Swapping residues in a nanobody against a Thermus nucleotidyltransferase domain protein

Target sequence: MLSEALRRRQAEWEALLEEARAYAHRVREALGEARVYLFGSVARGEFNLESDIDLLVVSPHLPQDPLEGLALLHRLGGGRVEPRGLLPEEFARLEAKGALWWLEGAKEL

Starting nanobody: QLQLVESGGGLVQAGGSMRLSCAASRNIADFYVGWHRQAPGKQRELVAKIHGTSTSYADSVKGRFTISRDNTKNTVYLQMNSLKVEDTAVYYCAAFEKSGFQVYWGQGTQVTVSS

Modelled complex:
Amino acid sequence: MLSEALRRRQAEWEALLEEARAYAHRVREALGEARVYLFGSVARGEFNLESDIDLLVVSPHLPQDPLEGLALLHRLGGGRVEPRGLLPEEFARLEAKGALWWLEGAKEL
Amino acid sequence: QLQLVESGGGLVQAGGSMRLSCAASRNIADFYVGWHRQAPGKQRELVAKIHGTSTSYADSVKGRFTISRDNTKNTVYLQMNSLKVEDTAVYYCAAFEKSGFQVYWGQGTQVTVSS
């Protein structure tokens, strides 16, 4: 009984992770060089049926305009994906300032 | 707009305990909240983090520090036990709002551990 519920939950988690990896693949097809980080409740297996798949995309090929970058990332997404984008230099500046502490423990896809 | 106010710092002898509080001006139940510290001449470091029911700790404080929250009071706590002189620092509360992609910082509270 308990093991059946755990198997169902594990399968749901694996489906969300696969959706995240499929998104990362689409990002690399569109932008080429990109790092994609999964964070939030899905990354930790603490999701529910309404949880977003939270992703951070770091790529030198994102538009300089943050709104254009966000629009591009949303066009590549679907369903439950909630993407955000940073240029590598923005990521590096935030990392140096310790402003990416919330990303610690994220899964790089 | 979110304001974070730390309290509970002060002077404590090595081996003692202290609890820090981070009071938020509004609901932070779905935020990441982290306790950070900065010792003199050192870089600011993440000490403990909470999001949902998940917690994590720096290796230097595992087993001694516990992060927790009370969402009815919009408050996050850091219980610090078995304090060492090396724990002396200004402790900062930070919160990350996922929906707004925004990080907020408190002003800090001093913790001094004497031998």

The site on the target offered hydrophobic side chains (F39, L56, L86 and the helical pair W101 and W102), the loop backbone at G40, and several charges (R44, E46, D54, R84 and E104). The nanobody met it with its three binding loops, CDR1 to CDR3, and part of its framework. Numbering is sequential along each chain and follows no antibody scheme.

All structures and binding effects here were computed, and none was measured. Each mutant was made from the best design so far, called the current lead, and its swaps were carried forward only if it did better.

1. The F101L mutant was predicted to associate far less readily than the starting design. Binder F101, in CDR3, had rested against target L56, R84, L86 and W102, and with leucine no reliable pose emerged. Leucine is hydrophobic too, so the ring's size and flat shape probably mattered.

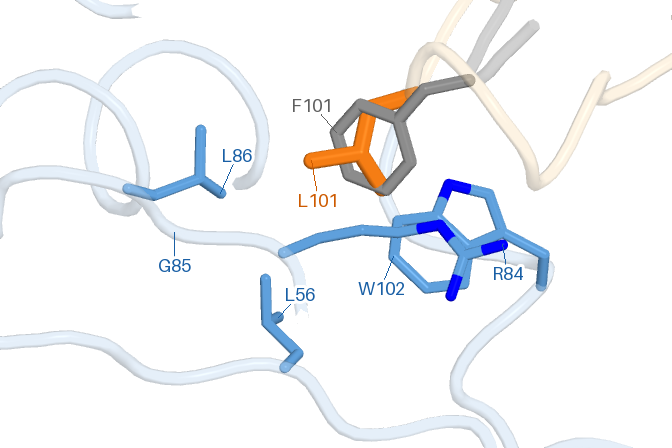
Binder swap F101L near target L56, R84, L86 and W102, with the old side chain gray, the new one orange and target residues blue. Only one of the repeated predictions is pictured each time, with dashes for its possible hydrogen bonds; some don't hold up in repeat predictions, and the text doesn't count them.

2. The S54D and A94R double mutant showed much poorer predicted binding. Binder S54, in CDR2, had hydrogen-bonded to target R44, while A94, in CDR3, had touched target W101. The mutant could not be placed with confidence. A long, charged arginine may have crowded the tryptophan, but neither swap was tested alone.

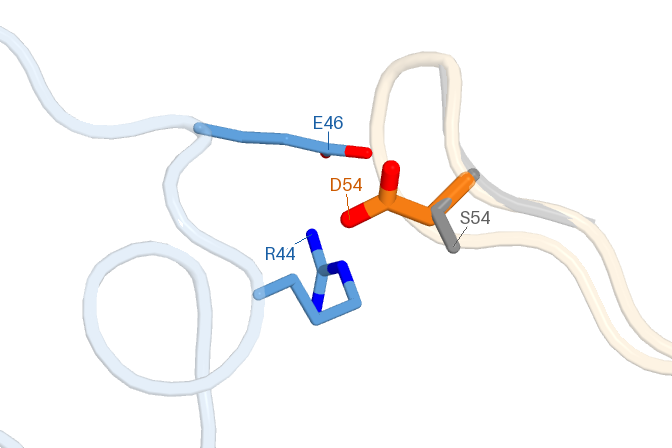
S54D near target R44 and E46, overlaid on the earlier pose.

3. In silico, the F96W mutant's affinity fell far below that of the current lead. Binder F96, in CDR3, had lain against target W101 and W102, and the swap left the pose uncertain. The larger double ring may not have fitted beside them.

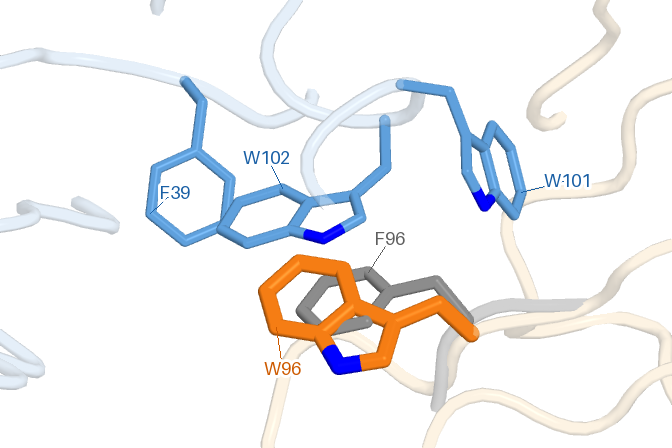
F96W near target F39, W101 and W102, overlaid on the earlier pose.

4. With Y32H, the nanobody was expected to associate far less readily. Binder Y32, in CDR1, had nestled against target F39, W101 and W102 and hydrogen-bonded to the G40 backbone. No dependable pose was found with histidine, which was probably too short to do both jobs.

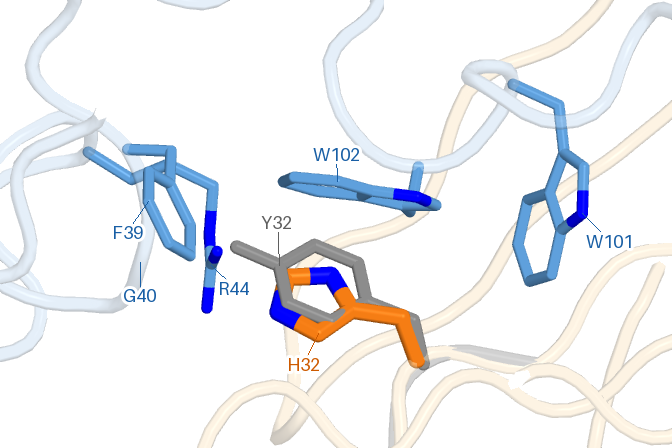
Y32H near target F39, G40, W101 and W102, overlaid on the earlier pose.

5. The V103T mutant showed essentially unchanged predicted binding and was not kept. Binder V103, in CDR3, had only grazed target A99, W101 and W102, whereas threonine settled against W101. The two side chains have similar shapes, which may explain the tolerance.

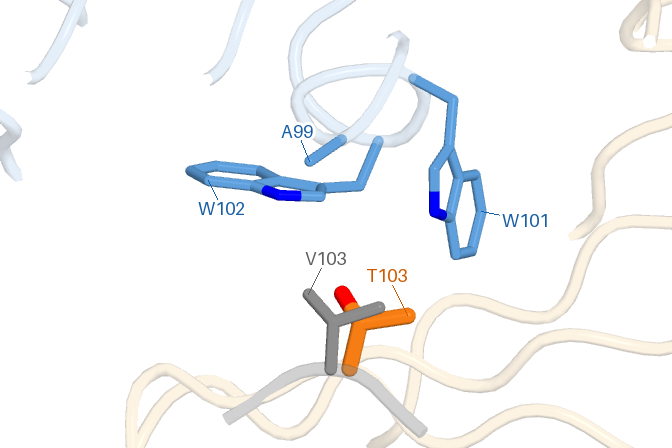
V103T beside target A99, W101 and W102.

6. With G100A, computed affinity improved, and this mutant became the current lead. Binder G100, in CDR3, had made no lasting target contact. Alanine brushed target R84, and binder K98 gained a salt bridge to target D52. Alanine restricts the backbone more than glycine does, so it may have steadied the loop.

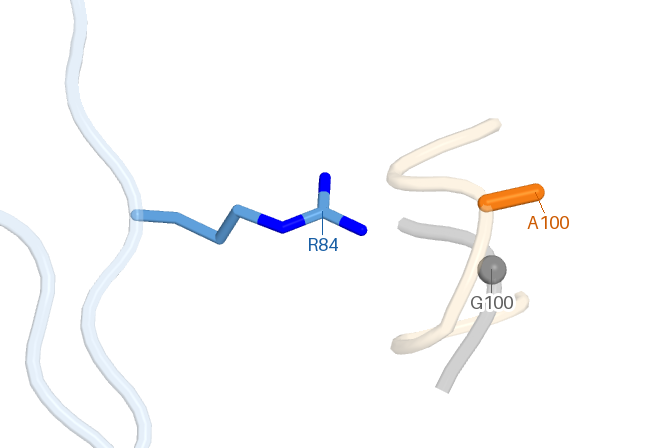
G100A beside target R84.

7. The H51Y and A95L double mutant was predicted to associate more readily, and both swaps were kept. In CDR2, tyrosine gave up histidine's hydrogen bond to target R44 but lay across G40, S41 and R44. Binder T53 gained hydrogen bonds to target E46, while the salt bridge to target D52 disappeared. Binder position 95, in CDR3, hardly met target W101 before or after. The contacts pointed toward the tyrosine, though its effect was not isolated.

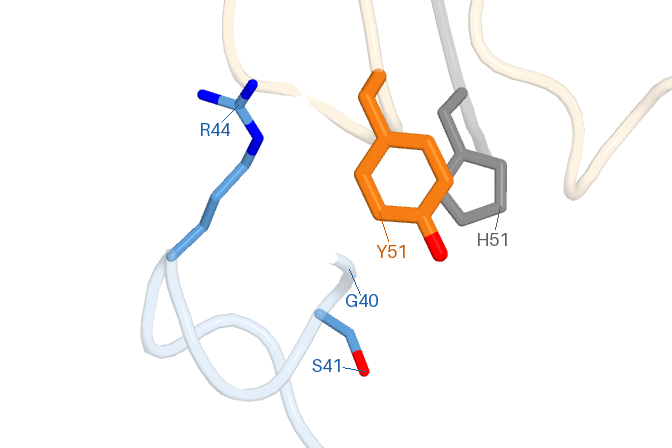
H51Y beside target G40, S41 and R44.

8. F101L, tried again on the new lead, showed far poorer predicted binding. The binder's ring had still contacted target L56, R84, L86 and W102, and leucine again gave no trustworthy pose. The intervening gains apparently could not make up for losing it.

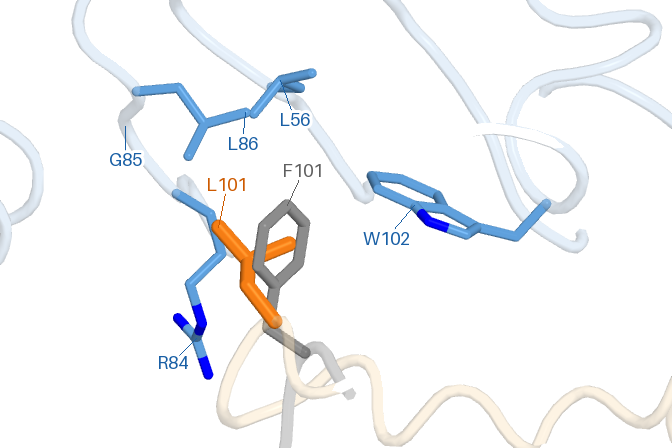
F101L among target L56, R84, L86 and W102.

9. In silico, the affinity of the F31L and V103T double mutant declined. Binder position 31, in CDR1, had no stable target contact with either side chain. Threonine kept valine's contact with target W101 and added a hydrogen bond to the A99 backbone. These contacts did not explain the decline, although the earlier tolerance of V103T cast some suspicion on F31L.

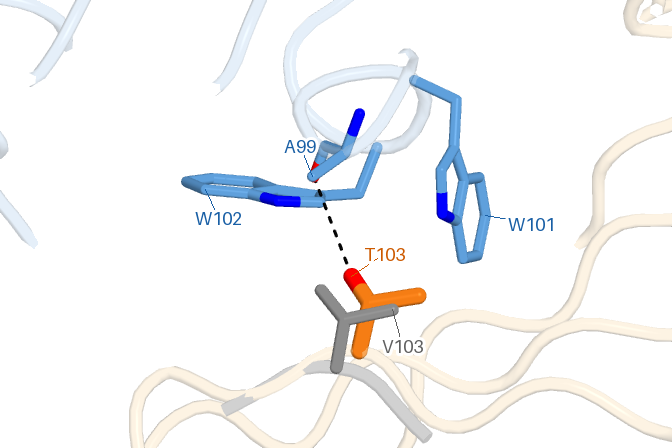
V103T in the double mutant, near target A99, W101 and W102.

10. The F101W mutant was predicted to associate less readily than the current lead. The binder's new tryptophan still met target L56, R84 and W102 but lost L86. The penalty was milder than with leucine, suggesting that this patch preferred an aromatic ring and fitted phenylalanine best.

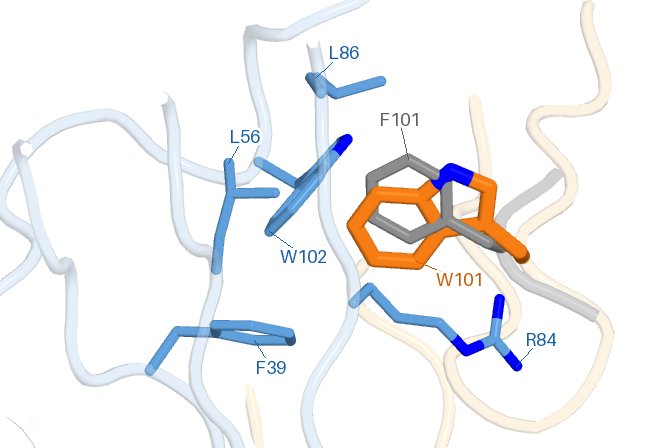
F101W among target L56, R84, L86 and W102.

11. The Y32M mutant showed much poorer modelled binding. Methionine still reached target W101 and W102 but lost F39 and G40, including the backbone hydrogen bond. Binder T53 also lost its backbone hydrogen bond to target E46. A flexible hydrophobic chain seemed a poor substitute for a ring tipped with a hydroxyl.

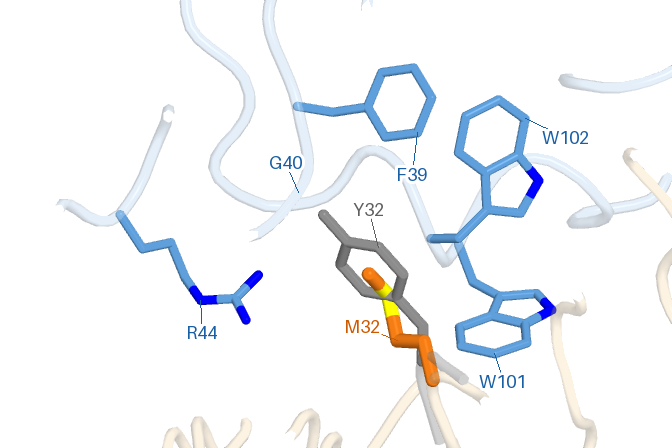
Y32M near target F39, G40, W101 and W102.

12. With T53S, computed affinity was about on par with the current lead, so threonine stayed. Serine preserved both hydrogen bonds from this CDR2 position to target E46, suggesting that threonine's methyl group was dispensable. Elsewhere, binder K98 gained a backbone hydrogen bond to target R84, and binder V103 eased away from target W101.

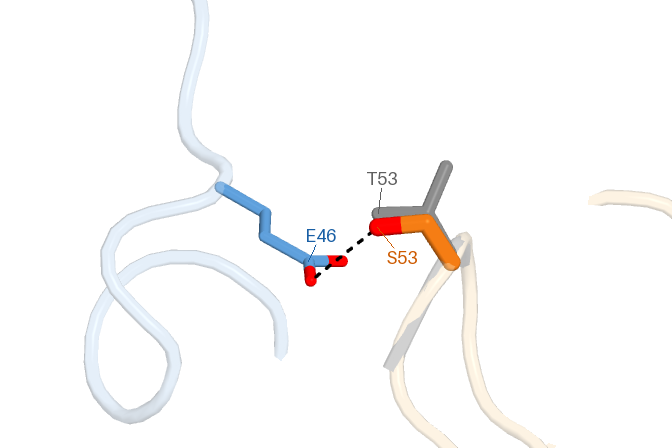
T53S beside target E46.

13. The F101S mutant was expected to associate far less readily. Its pose was uncertain, but a small, polar serine presumably could not cover target L56, R84, L86 and W102 as phenylalanine had.

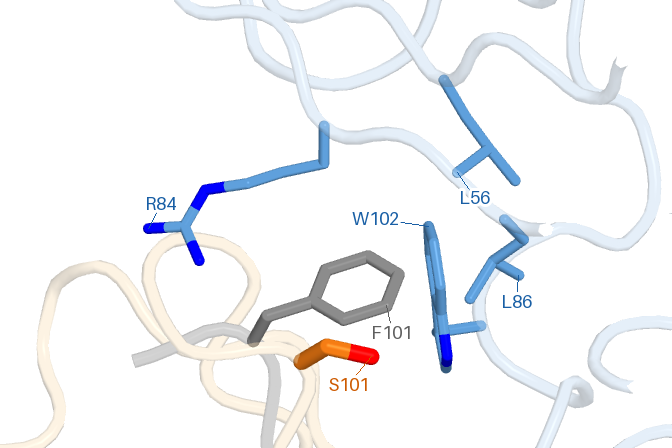
F101S near target L56, R84, L86 and W102, overlaid on the earlier pose.

14. The Y51H and F96W double mutant showed far poorer predicted binding. Binder Y51 had covered target G40, S41 and R44, and binder F96 had met target F39, W101 and W102. No convincing pose remained. F96W had been very costly alone and may have sufficed here, though the return to histidine could have contributed.

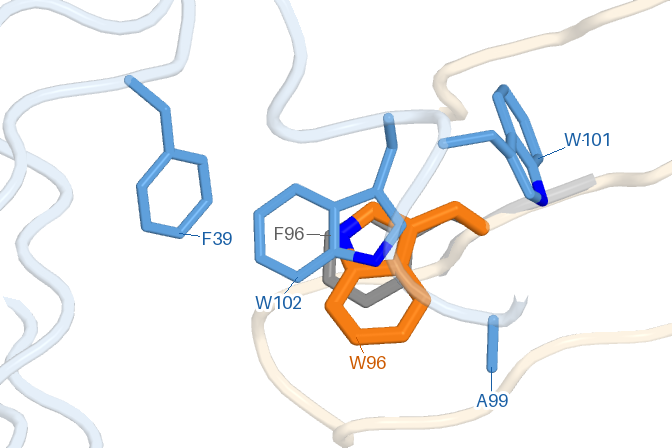
F96W near target F39, W101 and W102, with the double mutant overlaid on the earlier pose.

15. In silico, the affinity of the Y51L and K98H double mutant dropped steeply. Leucine contacted target W101 in place of G40, S41 and R44. In CDR3, lysine had lain against target F39 and formed a salt bridge with D54, whereas the shorter, mostly neutral histidine only skimmed G40, D54 and R84. Binder Y32 traded target F39 for R44, and binder K49 lost its contact with target W101 and its hydrogen bond to the E104 backbone. The interface seemed to have shifted, and neither swap could be blamed alone.

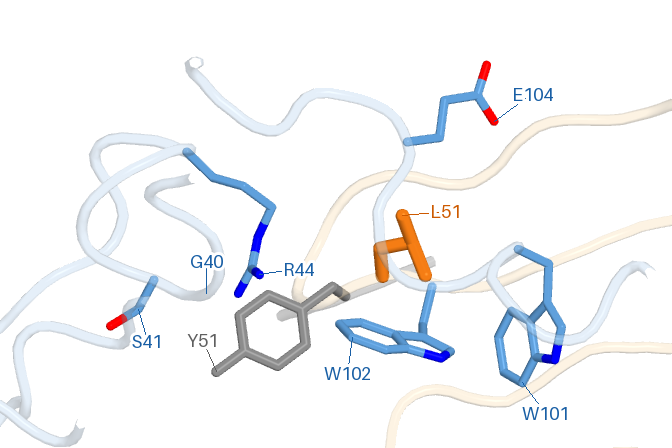
Y51L near target G40, S41, R44 and W101.

16. The S54G mutant was predicted to associate more readily, and the swap was kept. Serine had leaned on target R44, while glycine only brushed R44 and E46. Neighbouring binder T53 now nestled against target E46 as well as hydrogen-bonding to it. Removing the side chain may have let CDR2 settle closer.

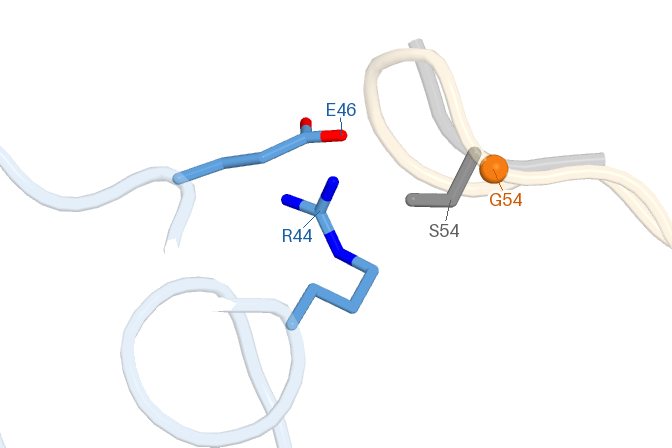
S54G beside target R44 and E46.

The best design overall carried H51Y, S54G, A95L and G100A. It was predicted to bind far better than the starting nanobody, and its interface was modelled with confidence.

Final nanobody: QLQLVESGGGLVQAGGSMRLSCAASRNIADFYVGWHRQAPGKQRELVAKIYGTGTSYADSVKGRFTISRDNTKNTVYLQMNSLKVEDTAVYYCALFEKSAFQVYWGQGTQVTVSS

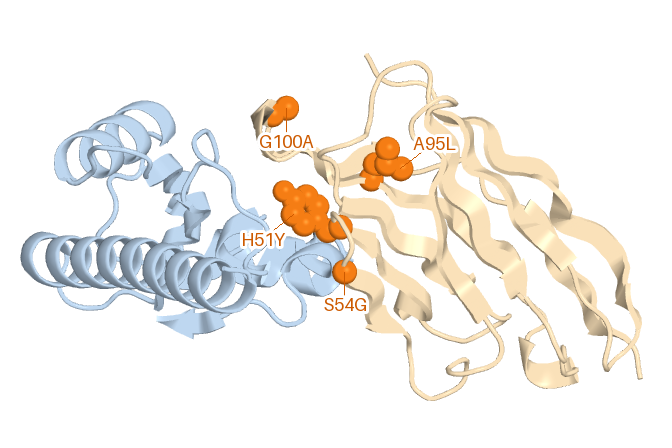
The final complex, with the target pale blue, the binder pale orange and the side chains that differ from the start as orange spheres.

Against this target, the predictions favored closely fitted aromatic side chains at three binder positions. Y32 spanned target F39, W101 and W102 while bonding to the G40 backbone, F96 met the same three rings, and F101 covered target L56, R84, L86 and W102. Binder H36, L46, K49, A94, V103 and W105 completed the enclosure of target W101.

Around that core, the favored design paired binder lysines 49 and 98 with target E104 and D54, and bonded the binder's S99 backbone to target R84. In CDR2 it had a tyrosine at 51, introduced together with leucine at 95, a small hydroxyl side chain at 53 facing target E46, and glycine at 54. In CDR3, alanine was preferred to glycine at 100.

The predictions argued against every replacement tried at binder positions 32, 96 and 101, whether smaller, larger or more polar. They also disfavored the pairs S54D with A94R, Y51L with K98H and, less severely, F31L with V103T. The predicted gains came from leaving the aromatic core intact and adjusting the loops around it.